Side-chain substitutions in a minibinder against an M67 family metallopeptidase

The binder covers a surface of a Gemmataceae M67 family metallopeptidase where a helix exposes proline, leucine and phenylalanine side chains among several arginines. Neighboring loops, strands and a second helical segment extend the site.

Target sequence: MNHPFSPDPFPSYPFDQLLVPQGLHFQLIHHARLALPHECCGLLAGRIHRGQAFVTHVFPLGNALASPTAYLTDPRDLLHAFRSLRQLRCDLLAFYHSHPTSPPWPSRRDLEQNTYGSEVLHVIVSLAEEEPEIAAWRLFPASYQAVPYHRLAS

Starting minibinder, 75 residues: MSEAAALVRKILREIDGLPDDAKRSVLRYIRTFAEFWEEFLRGDGDDDDDFTIEELEELIVEALAFIYRMFIRRR

Co-folded model of the target and the binder:
Amino acid sequence: MNHPFSPDPFPSYPFDQLLVPQGLHFQLIHHARLALPHECCGLLAGRIHRGQAFVTHVFPLGNALASPTAYLTDPRDLLHAFRSLRQLRCDLLAFYHSHPTSPPWPSRRDLEQNTYGSEVLHVIVSLAEEEPEIAAWRLFPASYQAVPYHRLAS
Amino acid sequence: MSEAAALVRKILREIDGLPDDAKRSVLRYIRTFAEFWEEFLRGDGDDDDDFTIEELEELIVEALAFIYRMFIRRR
């Protein structure tokens, strides 16, 4: 299943905001808490409509590094998740990982290690404060850009 | 597997430009996918997943292409 690429000379993003049902929002937080003291990671999948990305599935993945300050998605889990995306006919919307003790914005390691593209968002679940914080980002080699993360009541 | 091998070679040609941690991560993906493929062909890693050979090859190519886009920029 291939998507056409935009020929635009400007960066072209398939969506510019992420809409997350409340149940899945709390599932992200639960995964992050269960993984403590390690970072957790996984994928968000769903459907894109009129520039909005609606999350319909959370795919928790193993963190192959078992580390409180770094993550690497388990490669076997990644293959199974991609198969699931095909079967469900969902788009990959974002990777997510957690920061057990740091804020919900990308660290230097996050920028250097994990992405140079802007087609898939990165969602960070921070447990640094008493109330968990979640933020979505586009990552670039030396910078990042916030993307609206909207928690839906349903 | 020739498409997957070509993509691995493309990734390896560009890997030296990555920070050491990212380089290790990419190599770990490549190694693990190769191990999984070998286990599948031998029947050792087979479970009730019902992968076909064609499906598994396509998923590995898709995953490698994704890793290339996420870790290695187009020049």

All structures and changes in binding described here come from computational prediction, with no laboratory measurement.

Initially, binder helix 2 lays Y29, T32, F33 and F36 along the target between L72 and L79, while helix 3 covers target F82, R83 and R86 and extends toward Y116. Each variant is made from, and compared with, the best design so far, called the parent.

1. P19A with E39Q gives weaker predicted binding. Binder P19 rests against target E112, a contact alanine does not keep, and neutral Q39 only grazes target R76 where glutamate forms a salt bridge. The binder also shifts position. Either loss could contribute, and the starting design remains the parent.

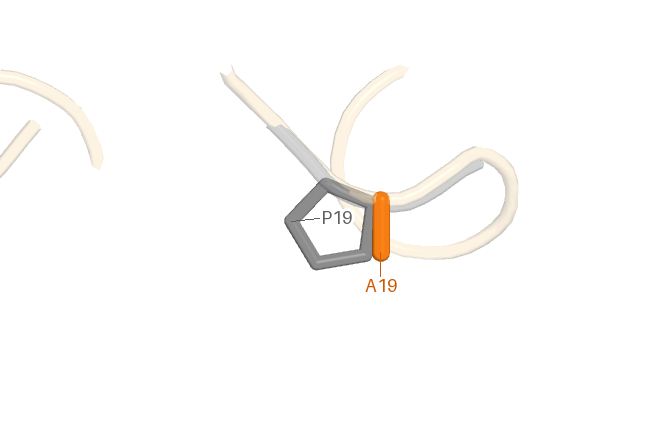
P19A, with the old binder laid onto the new pose; in the close-ups, old side chains are gray, new ones orange and any target residues blue. Each close-up shows one of several predicted models, with close polar atoms joined by dashes; a bond that most other predictions lack is treated as absent in the text.

2. D50W and L59Y together bring a large predicted loss. In the parent, D50 pairs with target R83, and L59 sits among target F82, R83 and R86. The variant cannot be placed reliably, so a lost charge pair and crowding by larger rings are only possible explanations.

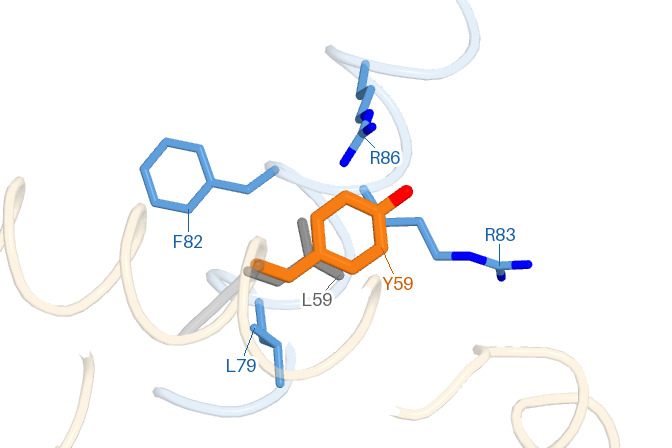
L59Y beside target L79, F82, R83 and R86.

3. The variant carrying L18I and F71D ranks worse. Binder position 18 makes no lasting contact with either side chain. Binder F71 lies against target Q113 and N114, whereas aspartate merely brushes T115. The pose shifts and binder D21 loses its salt bridge to target R109, perhaps because the ring helps to seat this end of the binder.

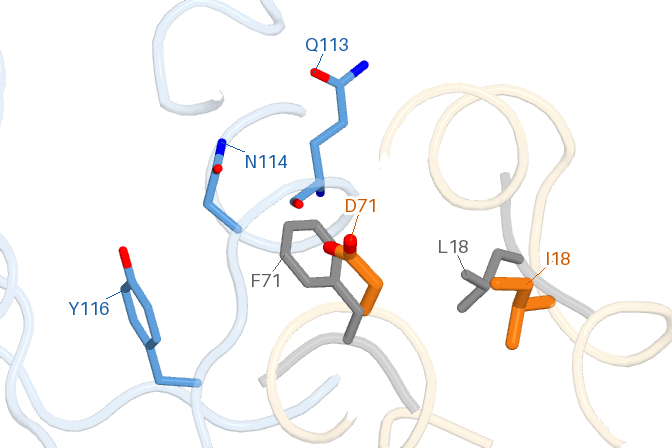
F71D and L18I, with target Q113, N114 and Y116.

4. With L18V and F66Y, predicted affinity rises. Binder position 18 still has no steady contact. Binder F66 meets target F82, L92 and F95, while Y66, which adds a hydroxyl to the ring, keeps only F95. The contacts do not explain the gain, and neither substitution can be credited alone. Both are carried forward in the new parent.

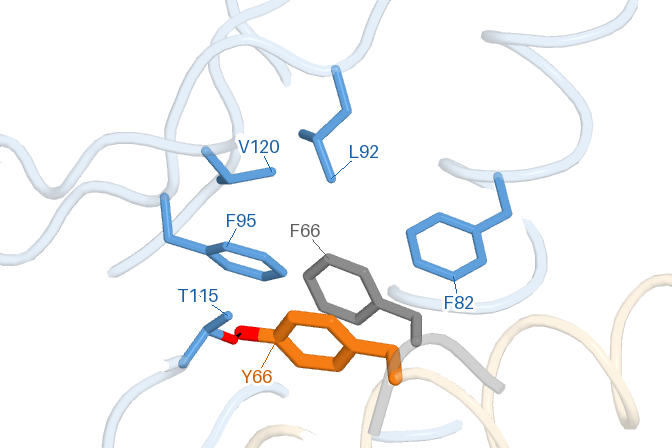
F66Y among target F82, L92, F95, T115 and V120.

5. The pairing of S25E and R73K is computed to be unfavorable. Binder position 25 stays against target L72, and K73 loses the arginine's faint contact with target Y116. As the binder moves, its D21 parts from target R109, and its R28 exchanges a hydrogen bond to the target backbone at A64 for one at T73. The longer, charged glutamate may fit poorly beside a leucine.

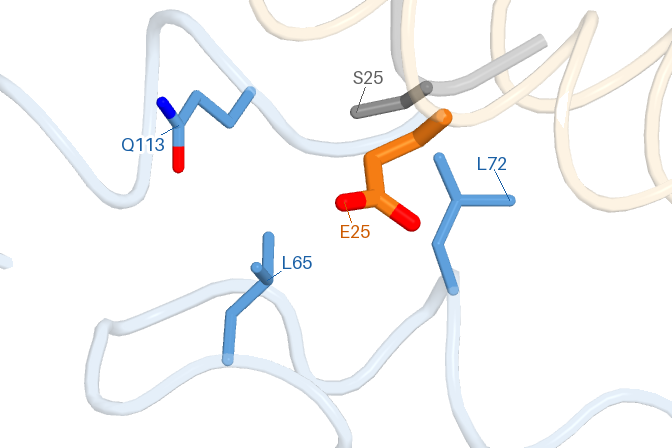
S25E near target L65, L72 and Q113.

6. P19S with E62D produces a predicted loss. In this parent, position 19 has no steady contact, and serine adds none. Binder D62 retains both the packing against target F82 and the salt bridge to R86. Elsewhere, binder R74 leaves target Y116 and binder R69 pairs with target E119, so the contacts offer no clear cause.

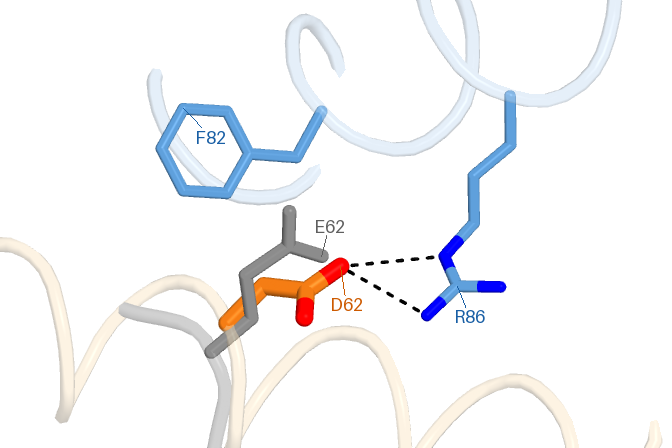
E62D with target F82 and R86.

7. Y29H and R73K make predicted binding much weaker. Like tyrosine, H29 touches target L72 and P75 and hydrogen-bonds to T73, while K73 again loses a marginal contact with target Y116. The pose changes, however, and binder R28 separates from target A64. The smaller, more polar histidine may reach the same partners only by displacing the binder.

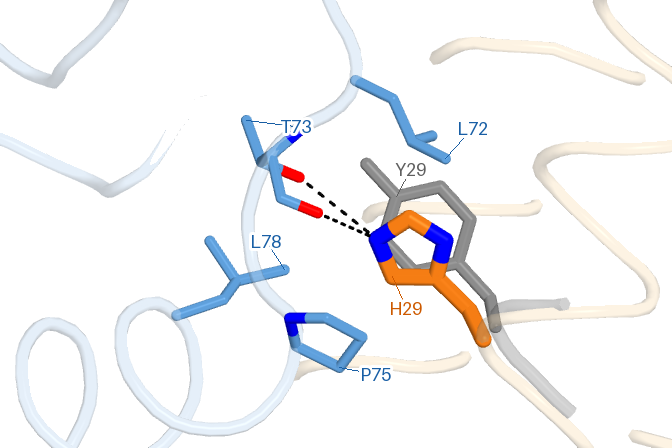
Y29H against target L72, T73, P75 and L78.

8. Combining Y29I with R74M ranks far worse. Isoleucine keeps the nonpolar contacts with target L72 and P75, but its side chain cannot hydrogen-bond to T73. Binder R74 bonds to the backbone of target E112 and leans on Y116, whereas methionine lies against Q113. Links to target A64 and R109 also disappear. Lost polar anchoring at either position could explain the result.

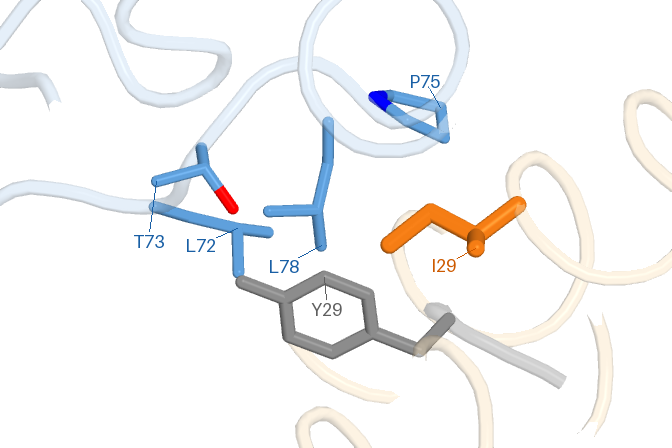
Y29I with target L72, T73, P75 and L78.

9. Predicted affinity falls with D48Q and I67L. Neither binder position holds a steady target contact before or after, and binder D50 gains packing against target H80. The interface contacts leave this loss unexplained, although an effect on the binder's own conformation is possible.

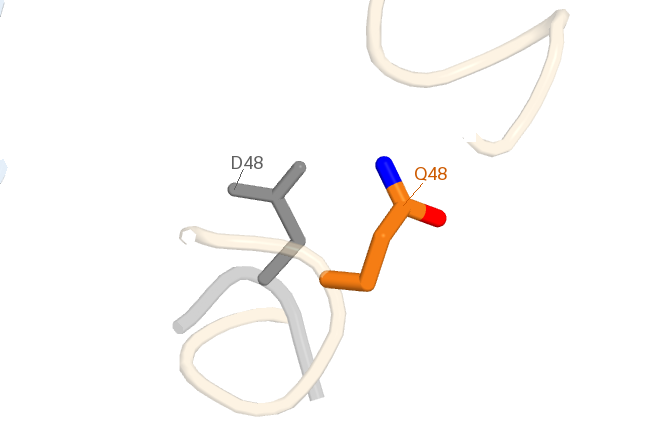
D48Q, with no target residue near enough to draw.

10. T32F plus L59I weakens predicted binding. Binder F32 reaches beyond target P75 to R76, and I59 trades target F82 for L79 while keeping R83 and R86. Target R76 changes its salt-bridge partner from binder E39 to D47, and binder R28 leaves target A64. The added bulk or the altered branching may disturb the surrounding fit.

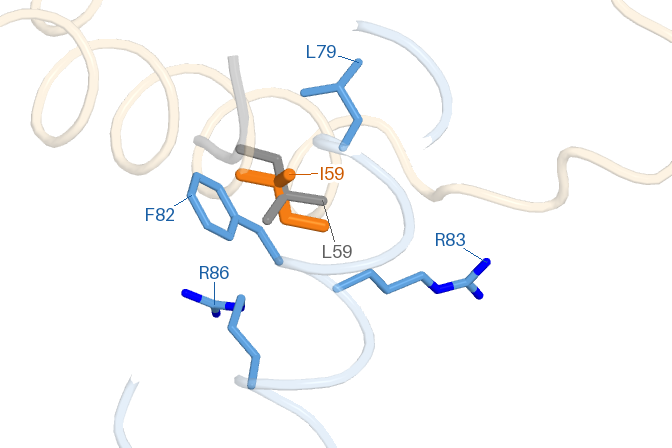
L59I among target L79, F82, R83 and R86.

11. L56G with R69K is computed to be strongly unfavorable. Glycine removes a glancing contact with target L79, and K69 settles on target Y116 where arginine skims E119. Binder F51 and E55 lose their packing on target H80 and R83, respectively. Because glycine tends to destabilize helices, a loosened helix 3 is a plausible cause.

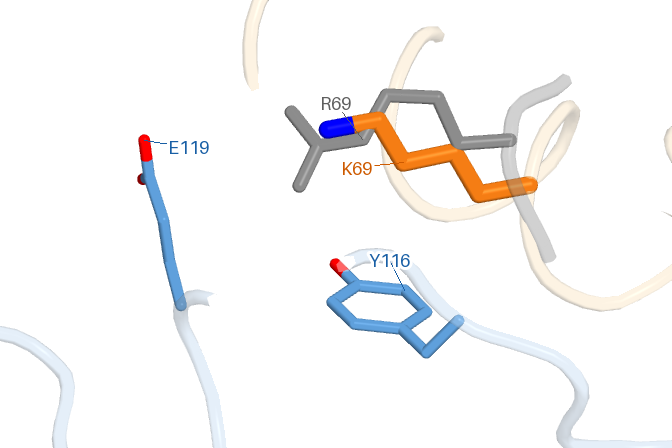
R69K near target Y116 and E119.

12. P19S and R73K leave predicted binding essentially unchanged, and the parent is retained. Neither new residue engages the target, and only the slight contact of binder R73 with target Y116 is lost. Unless the effects cancel, both substitutions are nearly neutral, which points to S25E, E62D and Y29H as the likelier causes of the losses in variants 5, 6 and 7.

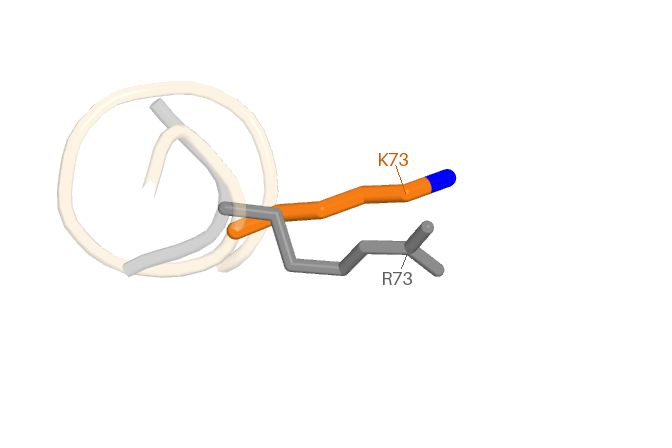
R73K, with no target residue within drawing distance.

13. The F36I and E58D variant ranks worse. Isoleucine preserves the ring's contacts with target R76 and L79, but the shorter D58 scarcely reaches target R86, losing the glutamate's salt bridge. Binder F51 and E55 also stop packing against target H80 and R83. Reduced reach at either substituted position may be responsible.

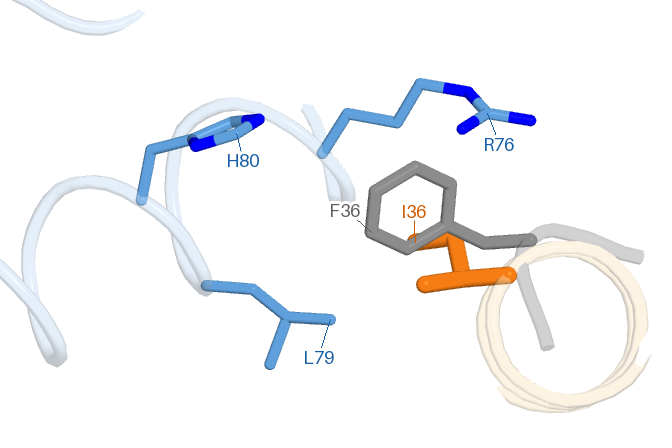
F36I beside target R76, L79 and H80.

14. A predicted loss follows F36A with L59I. Alanine hardly meets target R76 and L79, which phenylalanine covers, while I59 here keeps the leucine's partners, target F82, R83 and R86. Binder R28 again leaves target A64. Removal of the ring is the more visible change, but L59I also occurs in variant 10 and may share the cost.

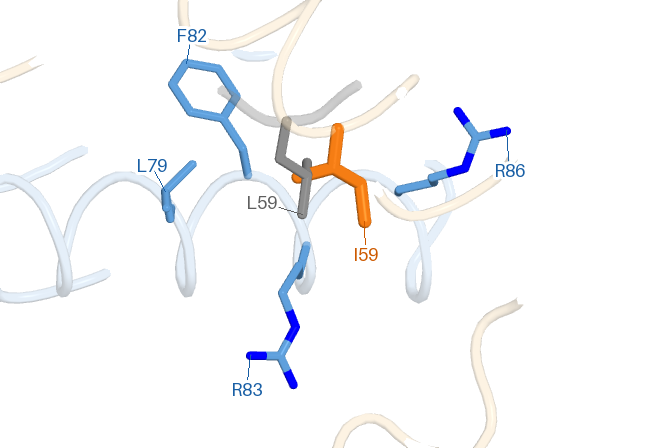
L59I with target L79, F82, R83 and R86.

15. With E55D and R74E, predicted affinity falls sharply. The parent's E55 lies along target R83, and its R74 contacts target Y116 and the backbone of E112. No dependable arrangement emerges for the variant. Charge reversal near E112 could be repulsive, and aspartate may be too short to lie along R83, but both ideas are conjecture.

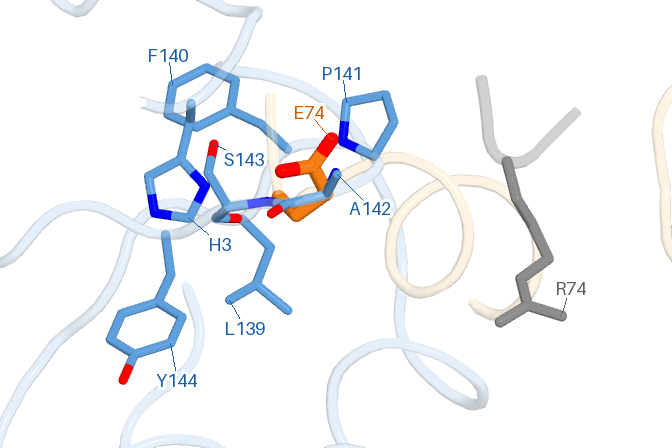
R74E, with the variant laid onto the parent's pose and target H3 and L139 through Y144 drawn.

16. S25E combined with M70R ranks far worse. Binder S25 rests on target L72, whereas E25 only skirts target Y71, L72 and T73. Binder position 70 moves from target T115 to Y71, and binder R28 switches its hydrogen bond from target A64 to T73. Both substitutions bring charge to the interface without a new salt bridge, which may carry a desolvation cost.

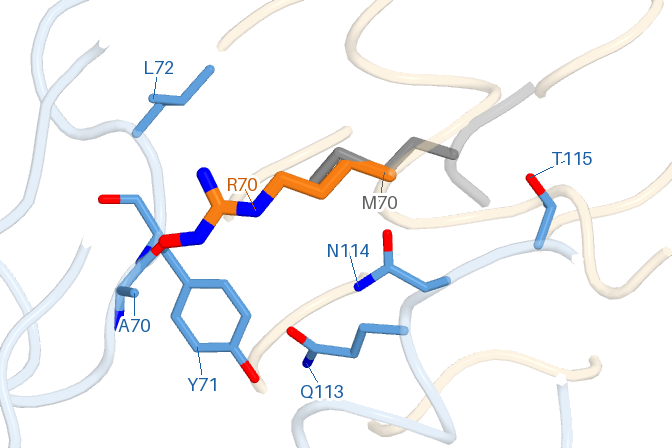
M70R with target A70, Y71, L72, Q113, N114 and T115.

17. E35I and F36L give a large predicted loss. Binder position 35 loses its light contact with target R76, and L36 keeps R76 but no longer covers target L79. The links from binder D21 to target R109 and from binder R28 to target A64 also break. Leucine may replace the flat ring poorly, though removing an acid near R76 could matter too.

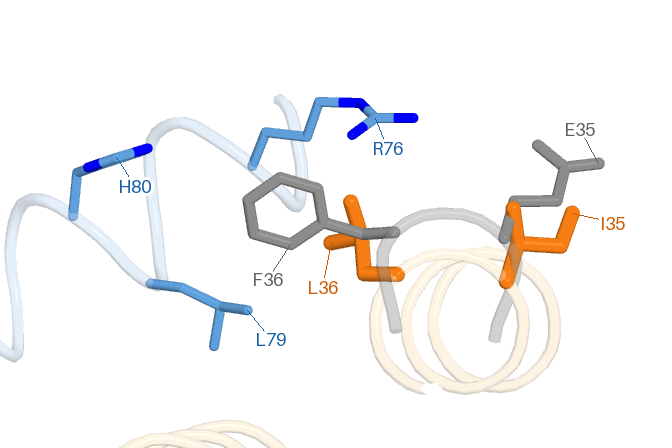
F36L and E35I near target R76, L79 and H80.

18. For F33W with F36Y, predicted binding is weaker. Tryptophan keeps target P75 and L79, adds L78 and hydrogen-bonds to the P75 backbone, while Y36 retains target R76 and L79. Binder R28 loses its packing on target A64. The contacts do not readily explain the loss, but they show that added interactions need not improve a design.

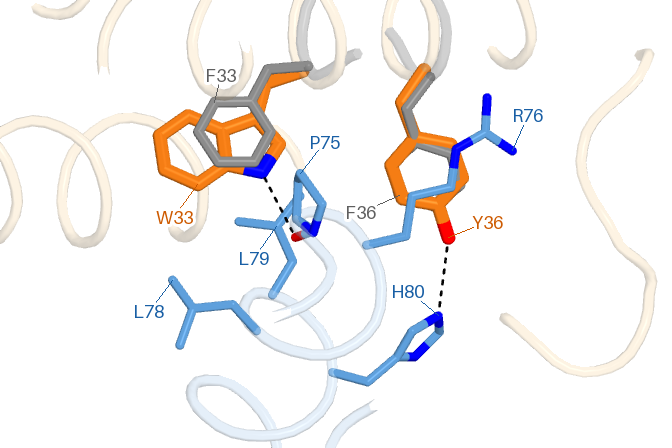
F33W and F36Y against target P75, R76, L78, L79 and H80.

19. P19S with R28Y yields a predicted gain. Binder position 19 remains without steady contact. Y28 gives up the arginine's hydrogen bond to the backbone of target A64, keeps its packing on A64 and L72, and adds P75. Binder R74 also gains target T115. Given the apparent neutrality of P19S in variant 12, the likelier cause is an aromatic ring suiting this nonpolar patch. Both substitutions are kept.

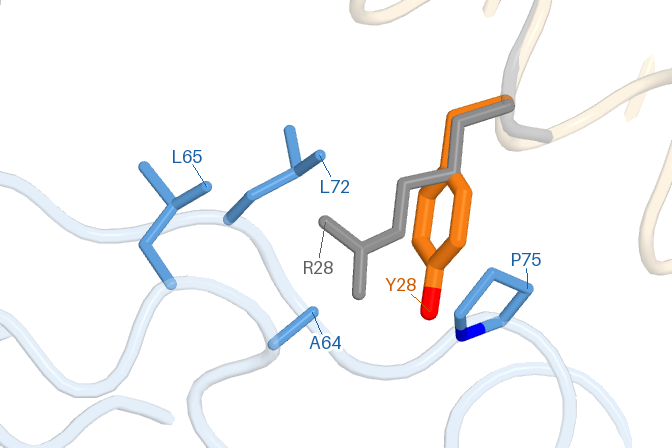
R28Y among target A64, L65, L72 and P75.

Variant 19 is the best design overall. It carries L18V, P19S, R28Y and F66Y, ranks far better than the starting design, and has a confidently predicted interface.

Final sequence: MSEAAALVRKILREIDGVSDDAKRSVLYYIRTFAEFWEEFLRGDGDDDDDFTIEELEELIVEALAYIYRMFIRRR

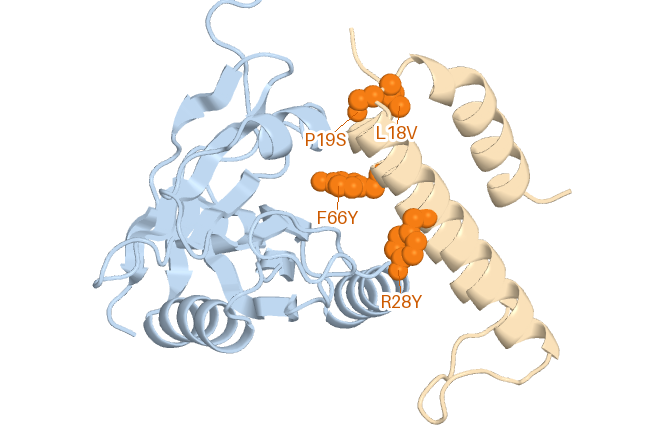
The final complex, with the target pale blue, the binder pale orange and side chains that differ from the start as orange spheres.

Against this target, the predictions favor an aromatic face on binder helix 2. Y28 covers target A64, L72 and P75, and Y29 combines packing with hydrogen bonds to target T73. Phenylalanines at binder positions 33 and 36 cover target P75, R76 and L79. Every variant replacing Y29 or F36 ranks worse, although each also carries a second substitution.

On helix 3, the favored design places leucine at 59 against target F82, R83 and R86, with large uncharged residues, Y66, M70 and F71, against target L92, F95 and Q113. Acidic binder side chains meet the target's arginines: D21 with R109, E39 with R76, D50 and E55 with R83, and E58 and E62 with R86. Glutamate appears preferable to aspartate at 55, 58 and 62, and binder R74 extends the interface to target T115 and Y116.

Within the limits of paired substitutions, the predictions disfavor removing or shortening these acids, introducing charge at binder positions 25, 70 or 71, replacing R74, enlarging the residues at 32, 33 or 59, and placing glycine within helix 3.